Scientist: The target is a muconolactone isomerase domain-containing protein from Gammaproteobacteria, with this sequence: MLYLLDVQIDYNAIGDRMDELMPAEWEQTEAMIRSGKLLGLWRKANAKGVVAVWDMADHVALNEQIRKMPLYPYMSQVEVVPLVPHPRYPEFAQAAAGLRERISEEE

The starting antibody Fv, numbered sequentially along its heavy (H:) and light (L:) chains, is: VH: EVQLVESGGGLVQPGGSLRLSCAASGFTLDDYSIHWVRKAPGKGLEWVARIYPFTGSTRYADSVKGRFTISADTSKNTAYLQMNSLRAEDTAVYYCSRLVFTKSRGREYWGQGTLVTVSS VL: DIQMTQSPSSLSASVGDRVTITCRASQDIDKFLAWYQEKPGKAPKLLIYSADTLQSGVPSRFSGSRSGTDFTLTISSLQPEDFATYYCQQRYNGPATFGQGTKVEIK

Computed backbone of the complex, before any changes:
Amino acid sequence: MLYLLDVQIDYNAIGDRMDELMPAEWEQTEAMIRSGKLLGLWRKANAKGVVAVWDMADHVALNEQIRKMPLYPYMSQVEVVPLVPHPRYPEFAQAAAGLRERISEEE
Amino acid sequence: EVQLVESGGGLVQPGGSLRLSCAASGFTLDDYSIHWVRKAPGKGLEWVARIYPFTGSTRYADSVKGRFTISADTSKNTAYLQMNSLRAEDTAVYYCSRLVFTKSRGREYWGQGTLVTVSS
Amino acid sequence: DIQMTQSPSSLSASVGDRVTITCRASQDIDKFLAWYQEKPGKAPKLLIYSADTLQSGVPSRFSGSRSGTDFTLTISSLQPEDFATYYCQQRYNGPATFGQGTKVEIK
């Protein structure tokens, strides 16, 4: 099931722990890319969070993964929009395949 | 390849000023904190300052607070340490580093250091 | 500010010895402590982060442990390349203070 996530992050609240929490966040992000669960990720231009597209089994799996993210305690707002593939362009749900290959090779 | 290159060290009189540069390549400063650490002759390591260029957040050691200013120019991928009102005890090799704690990506990197000598 | 009290200031040891170095934090820093090795004319090298996590490429003879605000670096069997100065550093909240250092010398 496809989900758009609009996430606001309070970077100031992370403080000096950012040196450990950001790499841990990157590791979870890359694990999601390898497993096909992360289809898109953008940094907001106002530098206050990210927008992502996730492919999760169901609403329970979605919420479990959100709570598992190292930055979860600092997500001041999480908005979720359930999506369906566009009927003419379903291939967008597979657009991350090249990135998934590159990240696997870097290991 | 990730690299950090310090420059701007030299001999300066007490009360003088100096600007150190930390030029980064192989990564974008926005994603990482940049730290300055110094090693004075016969003394241990001392953390001096850090910046998160993405947020602009800064911190300073008490020994340099009010005299030193850390900054970053993300368009040049370079961090700076402006050192004012220099004292003999500021004599040290100054390192810039990207101190990131992970086994996978974002490993720590250090420059080779630049010597600052404060002497009459 | 968080003070890091490191001991001993120096020690003499032979190749093959077990070496133990301690740091005490002036307040709770959770697990946000790192250990570094410094050799003359070289930049410091990260050995251990998050109190007990070995950095990639560091020999397994190095280990770290935590008991409350007391932290320990152990070298199980000292090698010739381990004669150096060792530092702890807290990364919980700024300033990111170092301990005073421990010089490990050949006996």

Colleague: The complexes are computer models, so every structure and binding outcome here is predicted rather than measured.

Scientist: What happens with glutamine in place of H:Asp31, asparagine in place of H:Arg59 and arginine in place of H:Lys103?

Colleague: A large predicted loss. In the starting design, our reference, H:Asp31 forms a salt bridge with the target's Arg43 and H:Arg59 with its Asp16, while H:Lys103 only grazes Glu27. Removing those charge pairs may be costly, but the variant has no reliable pose, and the substitutions cannot be judged separately.

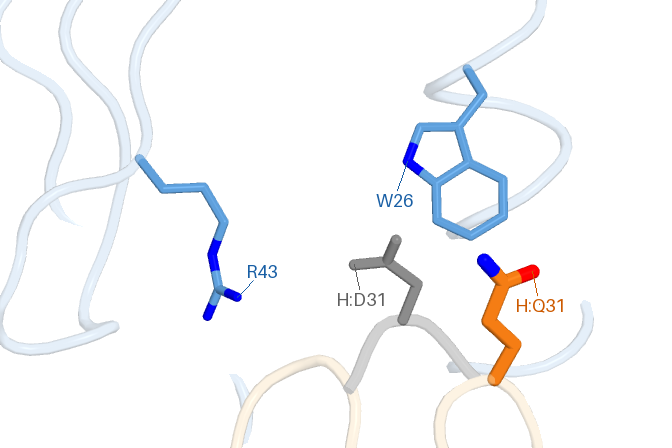
Glutamine in place of H:Asp31 near Trp26 and Arg43, with the old side chain gray, the new one orange and target residues blue. Throughout, dashed lines are the polar contacts of just the one model drawn; the text follows the consensus of the predictions, so the two can differ.

Scientist: And asparagine in place of H:Asp30, alone?

Colleague: The predicted loss is large again. This CDR-H1 aspartate hardly reaches the target's Arg43, and the variant cannot be placed with confidence. Asparagine keeps the size but drops the charge, so longer-range attraction may matter, though so faint a contact explains little.

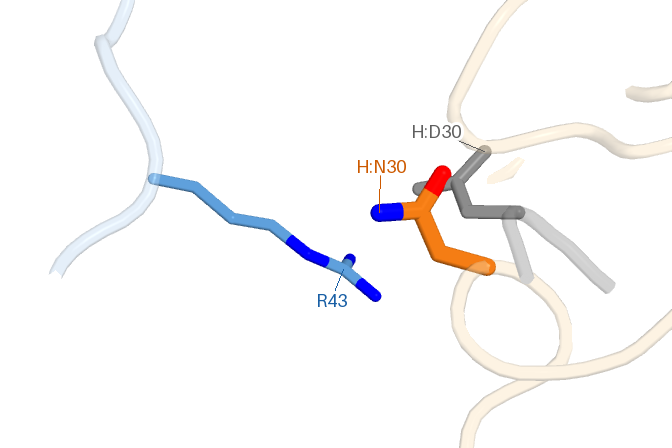
Asparagine in place of H:Asp30, with the target's Arg43.

Scientist: What about leucine in place of H:Arg59?

Colleague: That gives a predicted loss. Leucine cannot reproduce the CDR-H2 arginine's salt bridge with the target's Asp16 or offer any side-chain hydrogen bond. The new pose is uncertain, but I infer that this position benefits from a long, polar side chain.

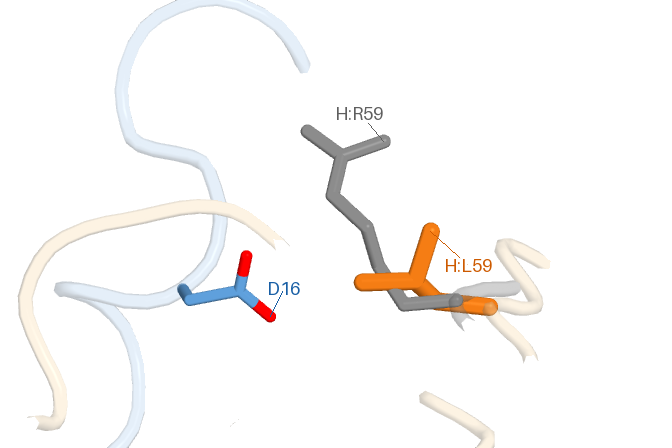
Leucine in place of H:Arg59, with the target's Asp16.

Scientist: Suppose we combine glutamine in place of H:Phe54, histidine in place of H:Val100 and tyrosine in place of L:Ser50.

Colleague: Together they bring a large predicted loss. In the reference, H:Phe54 rests against the target's Tyr11, Arg43 and Ala47, H:Val100 meets Pro23, and L:Ser50 hydrogen bonds to Glu20. The variant makes nonpolar contact residues more polar and a small one bulky. With no dependable pose, any of these could be responsible.

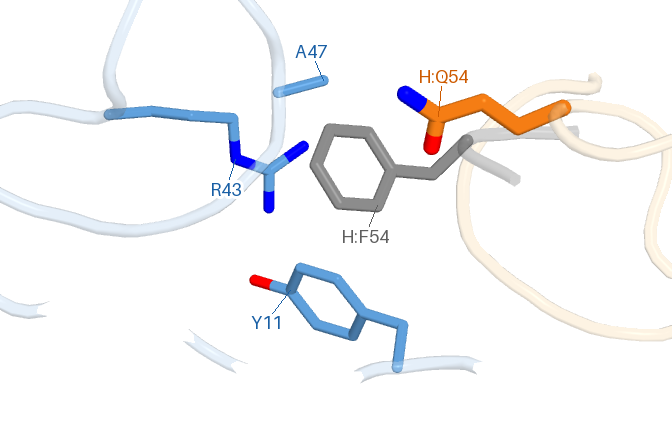
Glutamine in place of H:Phe54, with the target's Tyr11, Arg43 and Ala47.

Scientist: How does aspartate in place of L:Tyr92 fare?

Colleague: It comes out as a predicted loss. This CDR-L3 tyrosine lies against the target's Arg17 and hydrogen bonds to it through the backbone. Aspartate could in principle pair with arginine, but no convincing pose emerges. The ring's broad surface may be worth more than an opposite charge.

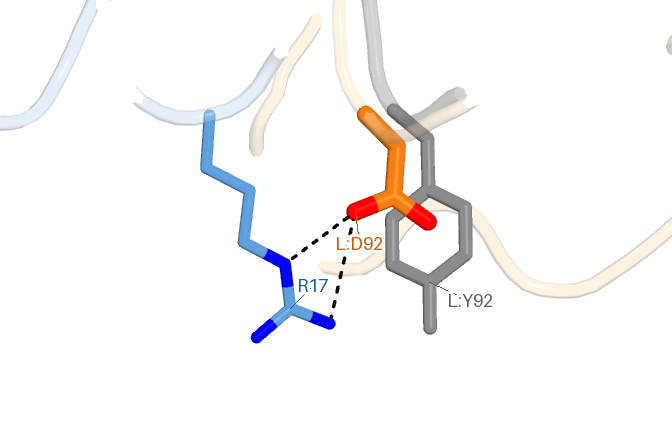
Aspartate in place of L:Tyr92, with the target's Arg17.

Scientist: What does serine in place of H:Tyr32 do?

Colleague: Predicted binding is essentially unchanged. Tyrosine leans on the target's Trp26, which serine only brushes, and the pose shifts. H:Phe101 now meets Trp26, H:Leu99 takes over at Pro23 from H:Val100 and H:Thr102, and L:Phe32 reaches Leu21. The new packing seems to offset the old, and the reference keeps its tyrosine.

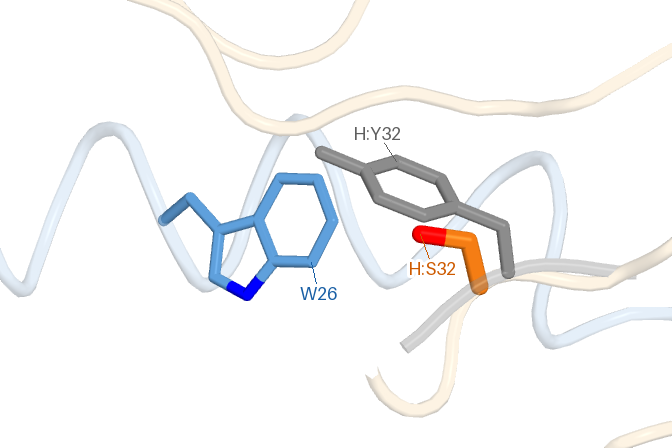
Serine in place of H:Tyr32, with the target's Trp26.

Scientist: And tyrosine in place of H:Thr102?

Colleague: There the result is a predicted loss. The CDR-H3 threonine both sits against the target's Pro23 and hydrogen bonds to Glu27. Tyrosine carries its hydroxyl much farther out and may crowd this helical surface, though the variant's placement is too uncertain to confirm that.

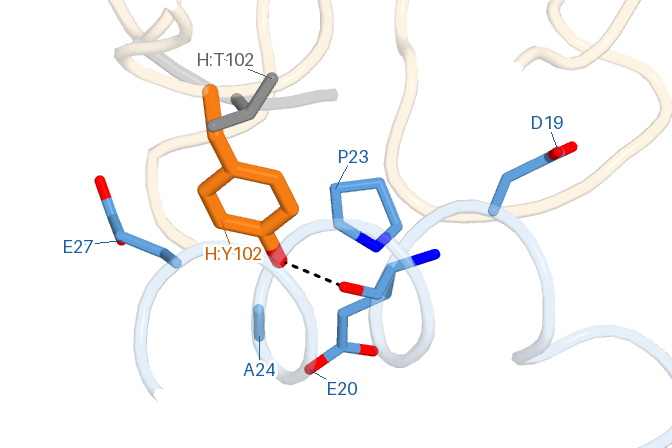
Tyrosine in place of H:Thr102, with the target's Asp19, Glu20, Pro23, Ala24 and Glu27.

Scientist: What about histidine in place of L:Tyr49, in the framework?

Colleague: A predicted loss, and one the contacts don't explain. The tyrosine makes no consistent contact with the target, and the variant has no trustworthy pose. It might support the neighboring binding loops, but that is conjecture.

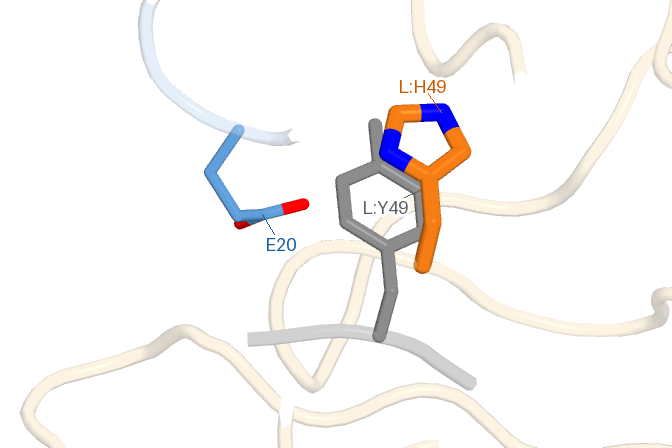
Histidine in place of L:Tyr49, with the target's Glu20.

Scientist: How about histidine in place of H:Arg105?

Colleague: This brings a large predicted gain. Arginine forms salt bridges with the target's Glu30 and Glu106. Histidine instead nestles against Trp26, Glu27 and Glu30, and hydrogen bonds to Glu30. Elsewhere, H:Ser57 gains a hydrogen bond to Asn12, H:Phe101 packs against Asp19, and L:Lys31 forms a salt bridge with Glu20. A compact polar ring apparently fits this helix better than a long, flexible cation does. This variant becomes the reference.

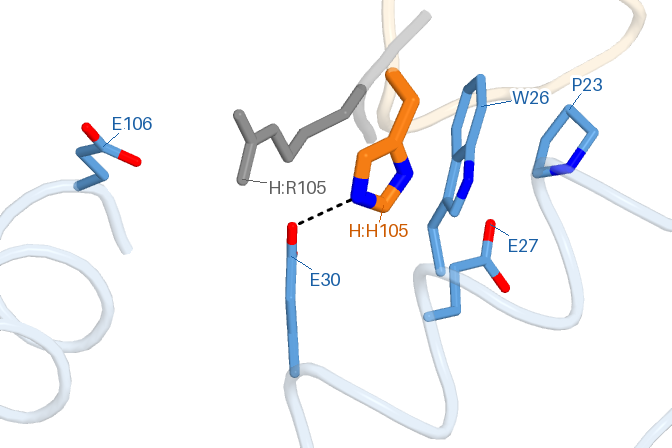
Histidine in place of H:Arg105, with the target's Pro23, Trp26, Glu27, Glu30 and Glu106.

Scientist: On that reference, what does tryptophan in place of H:Asp30 do?

Colleague: It causes a large predicted loss. Tryptophan finds the target's Ala47, where aspartate only skimmed Arg43. However, H:Asp31 leaves Trp26, H:Ser57 loses its bond to Asn12, and H:Phe101 stops packing against Asp19. Bulk may disturb the fit, but the similarly costly asparagine points to a shared cause, perhaps the missing negative charge.

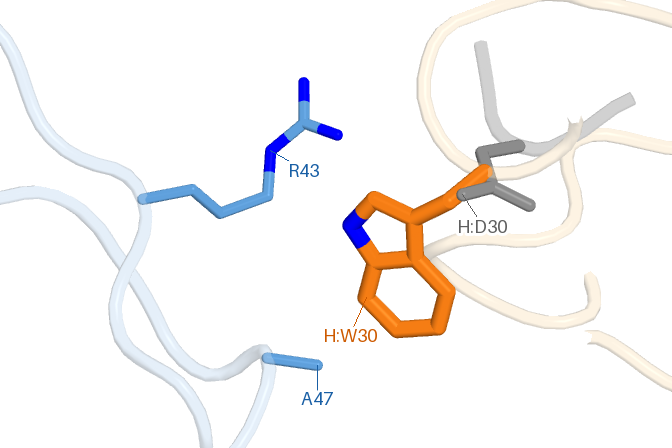
Tryptophan in place of H:Asp30, with the target's Arg43 and Ala47.

Scientist: And leucine in place of H:Phe101?

Colleague: The models give a large predicted loss. Phenylalanine covers the target's Asp19 and Glu20, with a hydrogen bond between its backbone and that of Asp19. Leucine contacts Pro23 instead. H:Thr102 and H:Ser104 lose their bonds to Glu27, and H:Ser57 its bond to Asn12, which a new salt bridge from H:Asp30 to Arg43 does not make up for. The ring probably helps seat CDR-H3 along the helix.

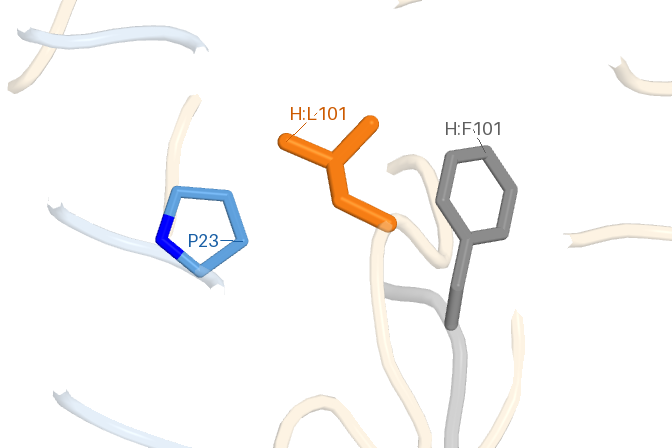
Leucine in place of H:Phe101, with the target's Pro23 and the old binder laid onto the new pose.

Scientist: What happens with arginine in place of L:Gly94?

Colleague: A large loss is predicted. Arginine keeps glycine's backbone hydrogen bond to the target's Asp16 and adds packing there, but forms no salt bridge. The pose shifts, bringing H:Phe54 to Met18 and H:Phe101 to Pro23 and Trp26. Meanwhile H:Phe54 leaves Ala47, H:Asp31 leaves Trp26, and H:Ser57 parts from Asn12. Glycine may allow a close approach that a long side chain disturbs.

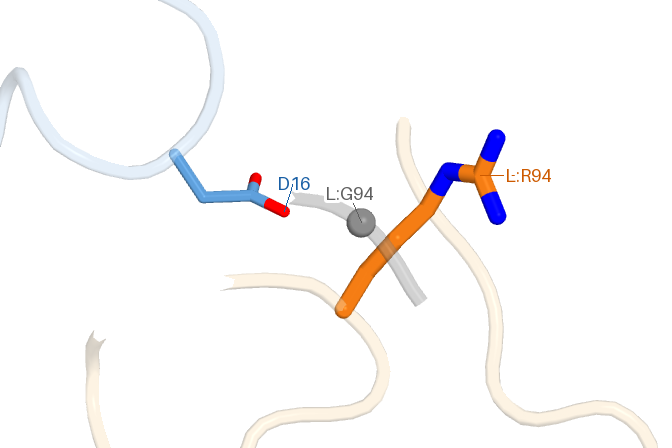
Arginine in place of L:Gly94, with the target's Asp16.

Scientist: Take aspartate in place of H:Ser104, arginine in place of H:His105 and phenylalanine in place of L:Tyr92 together.

Colleague: The combination shows a large predicted loss. Serine hydrogen bonds to the target's Glu27, whereas the like-charged aspartate scarcely meets it. The restored arginine makes no lasting contact, giving up histidine's hold on Trp26, Glu27 and Glu30. Phenylalanine keeps the packing and a backbone bond at Arg17, but loses tyrosine's other bonds to Asp16 and Arg17. Elsewhere, L:Ser50 gains a backbone bond to Glu20, while L:Lys31 loses its salt bridge and H:Asp31 leaves Trp26. The earlier single substitution makes H:105 a likely contributor, but the other two are not isolated.

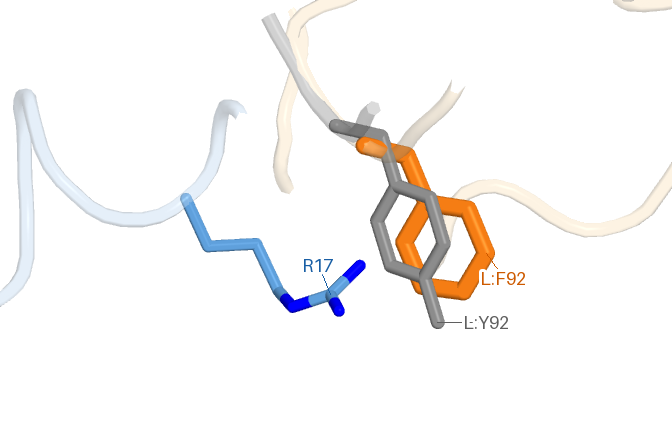
Phenylalanine in place of L:Tyr92, with the target's Arg17.

Scientist: What about lysine in place of H:Phe54?

Colleague: That is a large predicted loss, with no well-defined pose. Lysine removes the ring lying against the target's Tyr11, Arg43 and Ala47, and could put a positive charge beside Arg43. Either effect might hurt, and the earlier glutamine variant is also consistent with a preference for a ring.

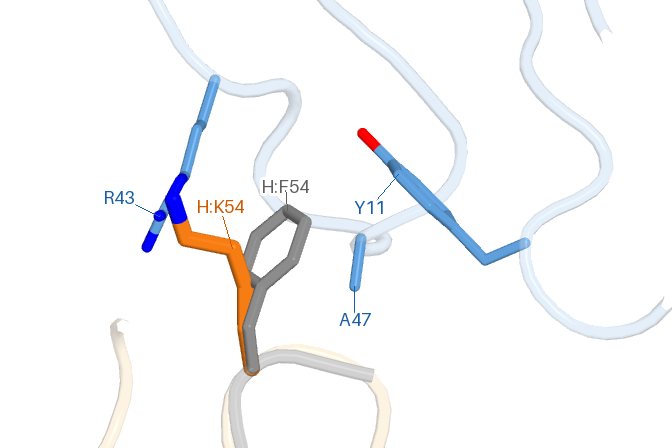
Lysine in place of H:Phe54, with the target's Tyr11, Arg43 and Ala47 and the variant laid onto the earlier design's pose.

Scientist: And valine in place of L:Arg91?

Colleague: It too yields a large predicted loss. Arginine forms a salt bridge with the target's Asp19, and its backbone bonds to that of Arg17. The variant's pose is unresolved, but short, nonpolar valine would presumably leave Asp19 without this charge partner.

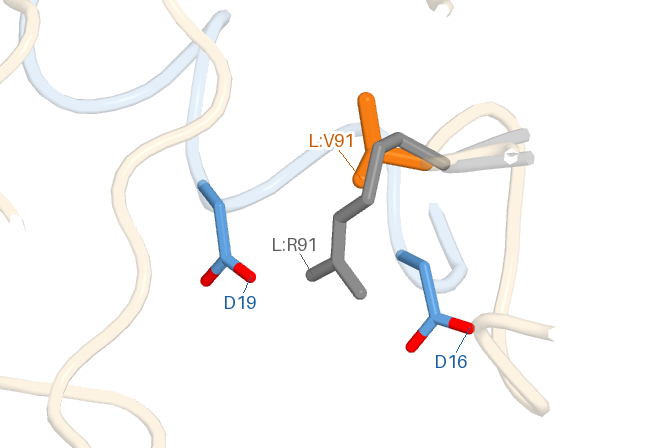
Valine in place of L:Arg91, with the target's Asp16 and Asp19 and the variant laid onto the earlier design's pose.

Scientist: What comes of tryptophan in place of H:Tyr52, tyrosine in place of H:Phe54 and isoleucine in place of H:Val100?

Colleague: A predicted gain. H:Tyr52 contacts the target's Met18, while tryptophan spreads across Tyr11, Ile14, Met18 and Met22. H:Tyr54 preserves the ring contacts with Tyr11, Arg43 and Ala47, and H:Ile100 reaches Trp26 as well as Pro23. H:Ser33 also picks up Met18, and H:Arg59 hydrogen bonds to Asn12's side chain and backbone. Fuller coverage of nonpolar surface is a plausible reason, though no single substitution can take the credit. All three carry into the reference.

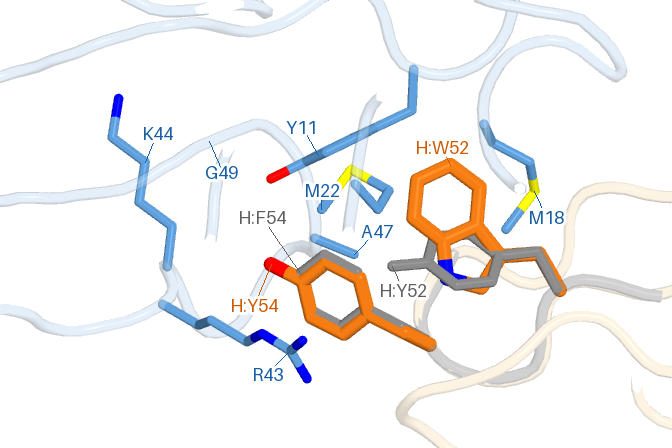
Tyrosine in place of H:Phe54 and tryptophan in place of H:Tyr52, with the target's Tyr11, Met18, Met22, Arg43, Lys44, Ala47 and Gly49.

Scientist: Which design is best overall?

Colleague: That one, carrying H:Trp52, H:Tyr54, H:Ile100 and H:His105. It shows a large predicted gain over the start, with moderate confidence in the modeled interface. Its sequence is: VH: EVQLVESGGGLVQPGGSLRLSCAASGFTLDDYSIHWVRKAPGKGLEWVARIWPYTGSTRYADSVKGRFTISADTSKNTAYLQMNSLRAEDTAVYYCSRLIFTKSHGREYWGQGTLVTVSS VL: DIQMTQSPSSLSASVGDRVTITCRASQDIDKFLAWYQEKPGKAPKLLIYSADTLQSGVPSRFSGSRSGTDFTLTISSLQPEDFATYYCQQRYNGPATFGQGTKVEIK

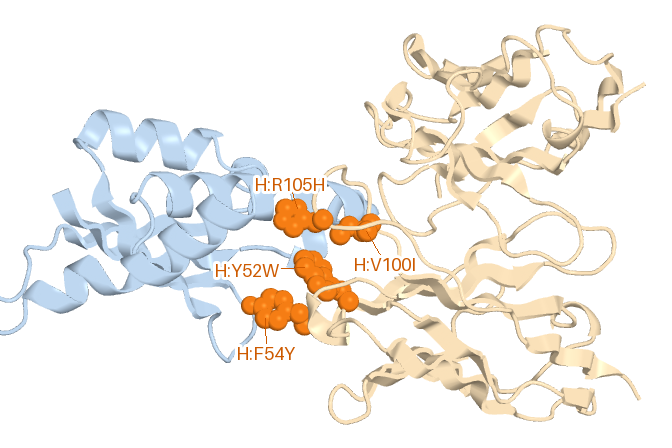
The whole final complex, with the target pale blue, the binder pale orange and side chains that differ from the start as orange spheres.

Scientist: So what does this target want from a binder?

Colleague: The predictions favor polar partners for its acidic helical surface. Asp16 pairs with H:Arg50, Asp19 with L:Arg91, H:Ser33 and H:His35, and Glu20 with L:Lys31 and L:Ser50. Farther along, they favor histidine at H:105 against Trp26, Glu27 and Glu30, with small hydroxyl-bearing residues nearby at H:102 and H:104. Near Arg43, they favor keeping H:Asp30 and H:Asp31.

They also favor aromatic rings at H:54 by Tyr11, H:101 over Asp19 and Glu20, and L:92 against Arg17. Tryptophan at H:52 over the methionines and isoleucine at H:100 by Pro23 are supported only as part of a combination.

The models argue against trading those rings for charged or aliphatic side chains, making H:Arg59 or L:Arg91 nonpolar, enlarging H:Thr102 or L:Gly94, and putting histidine at L:49. An opposite charge near a target residue is not enough in these predictions, because the side chain also has to fit.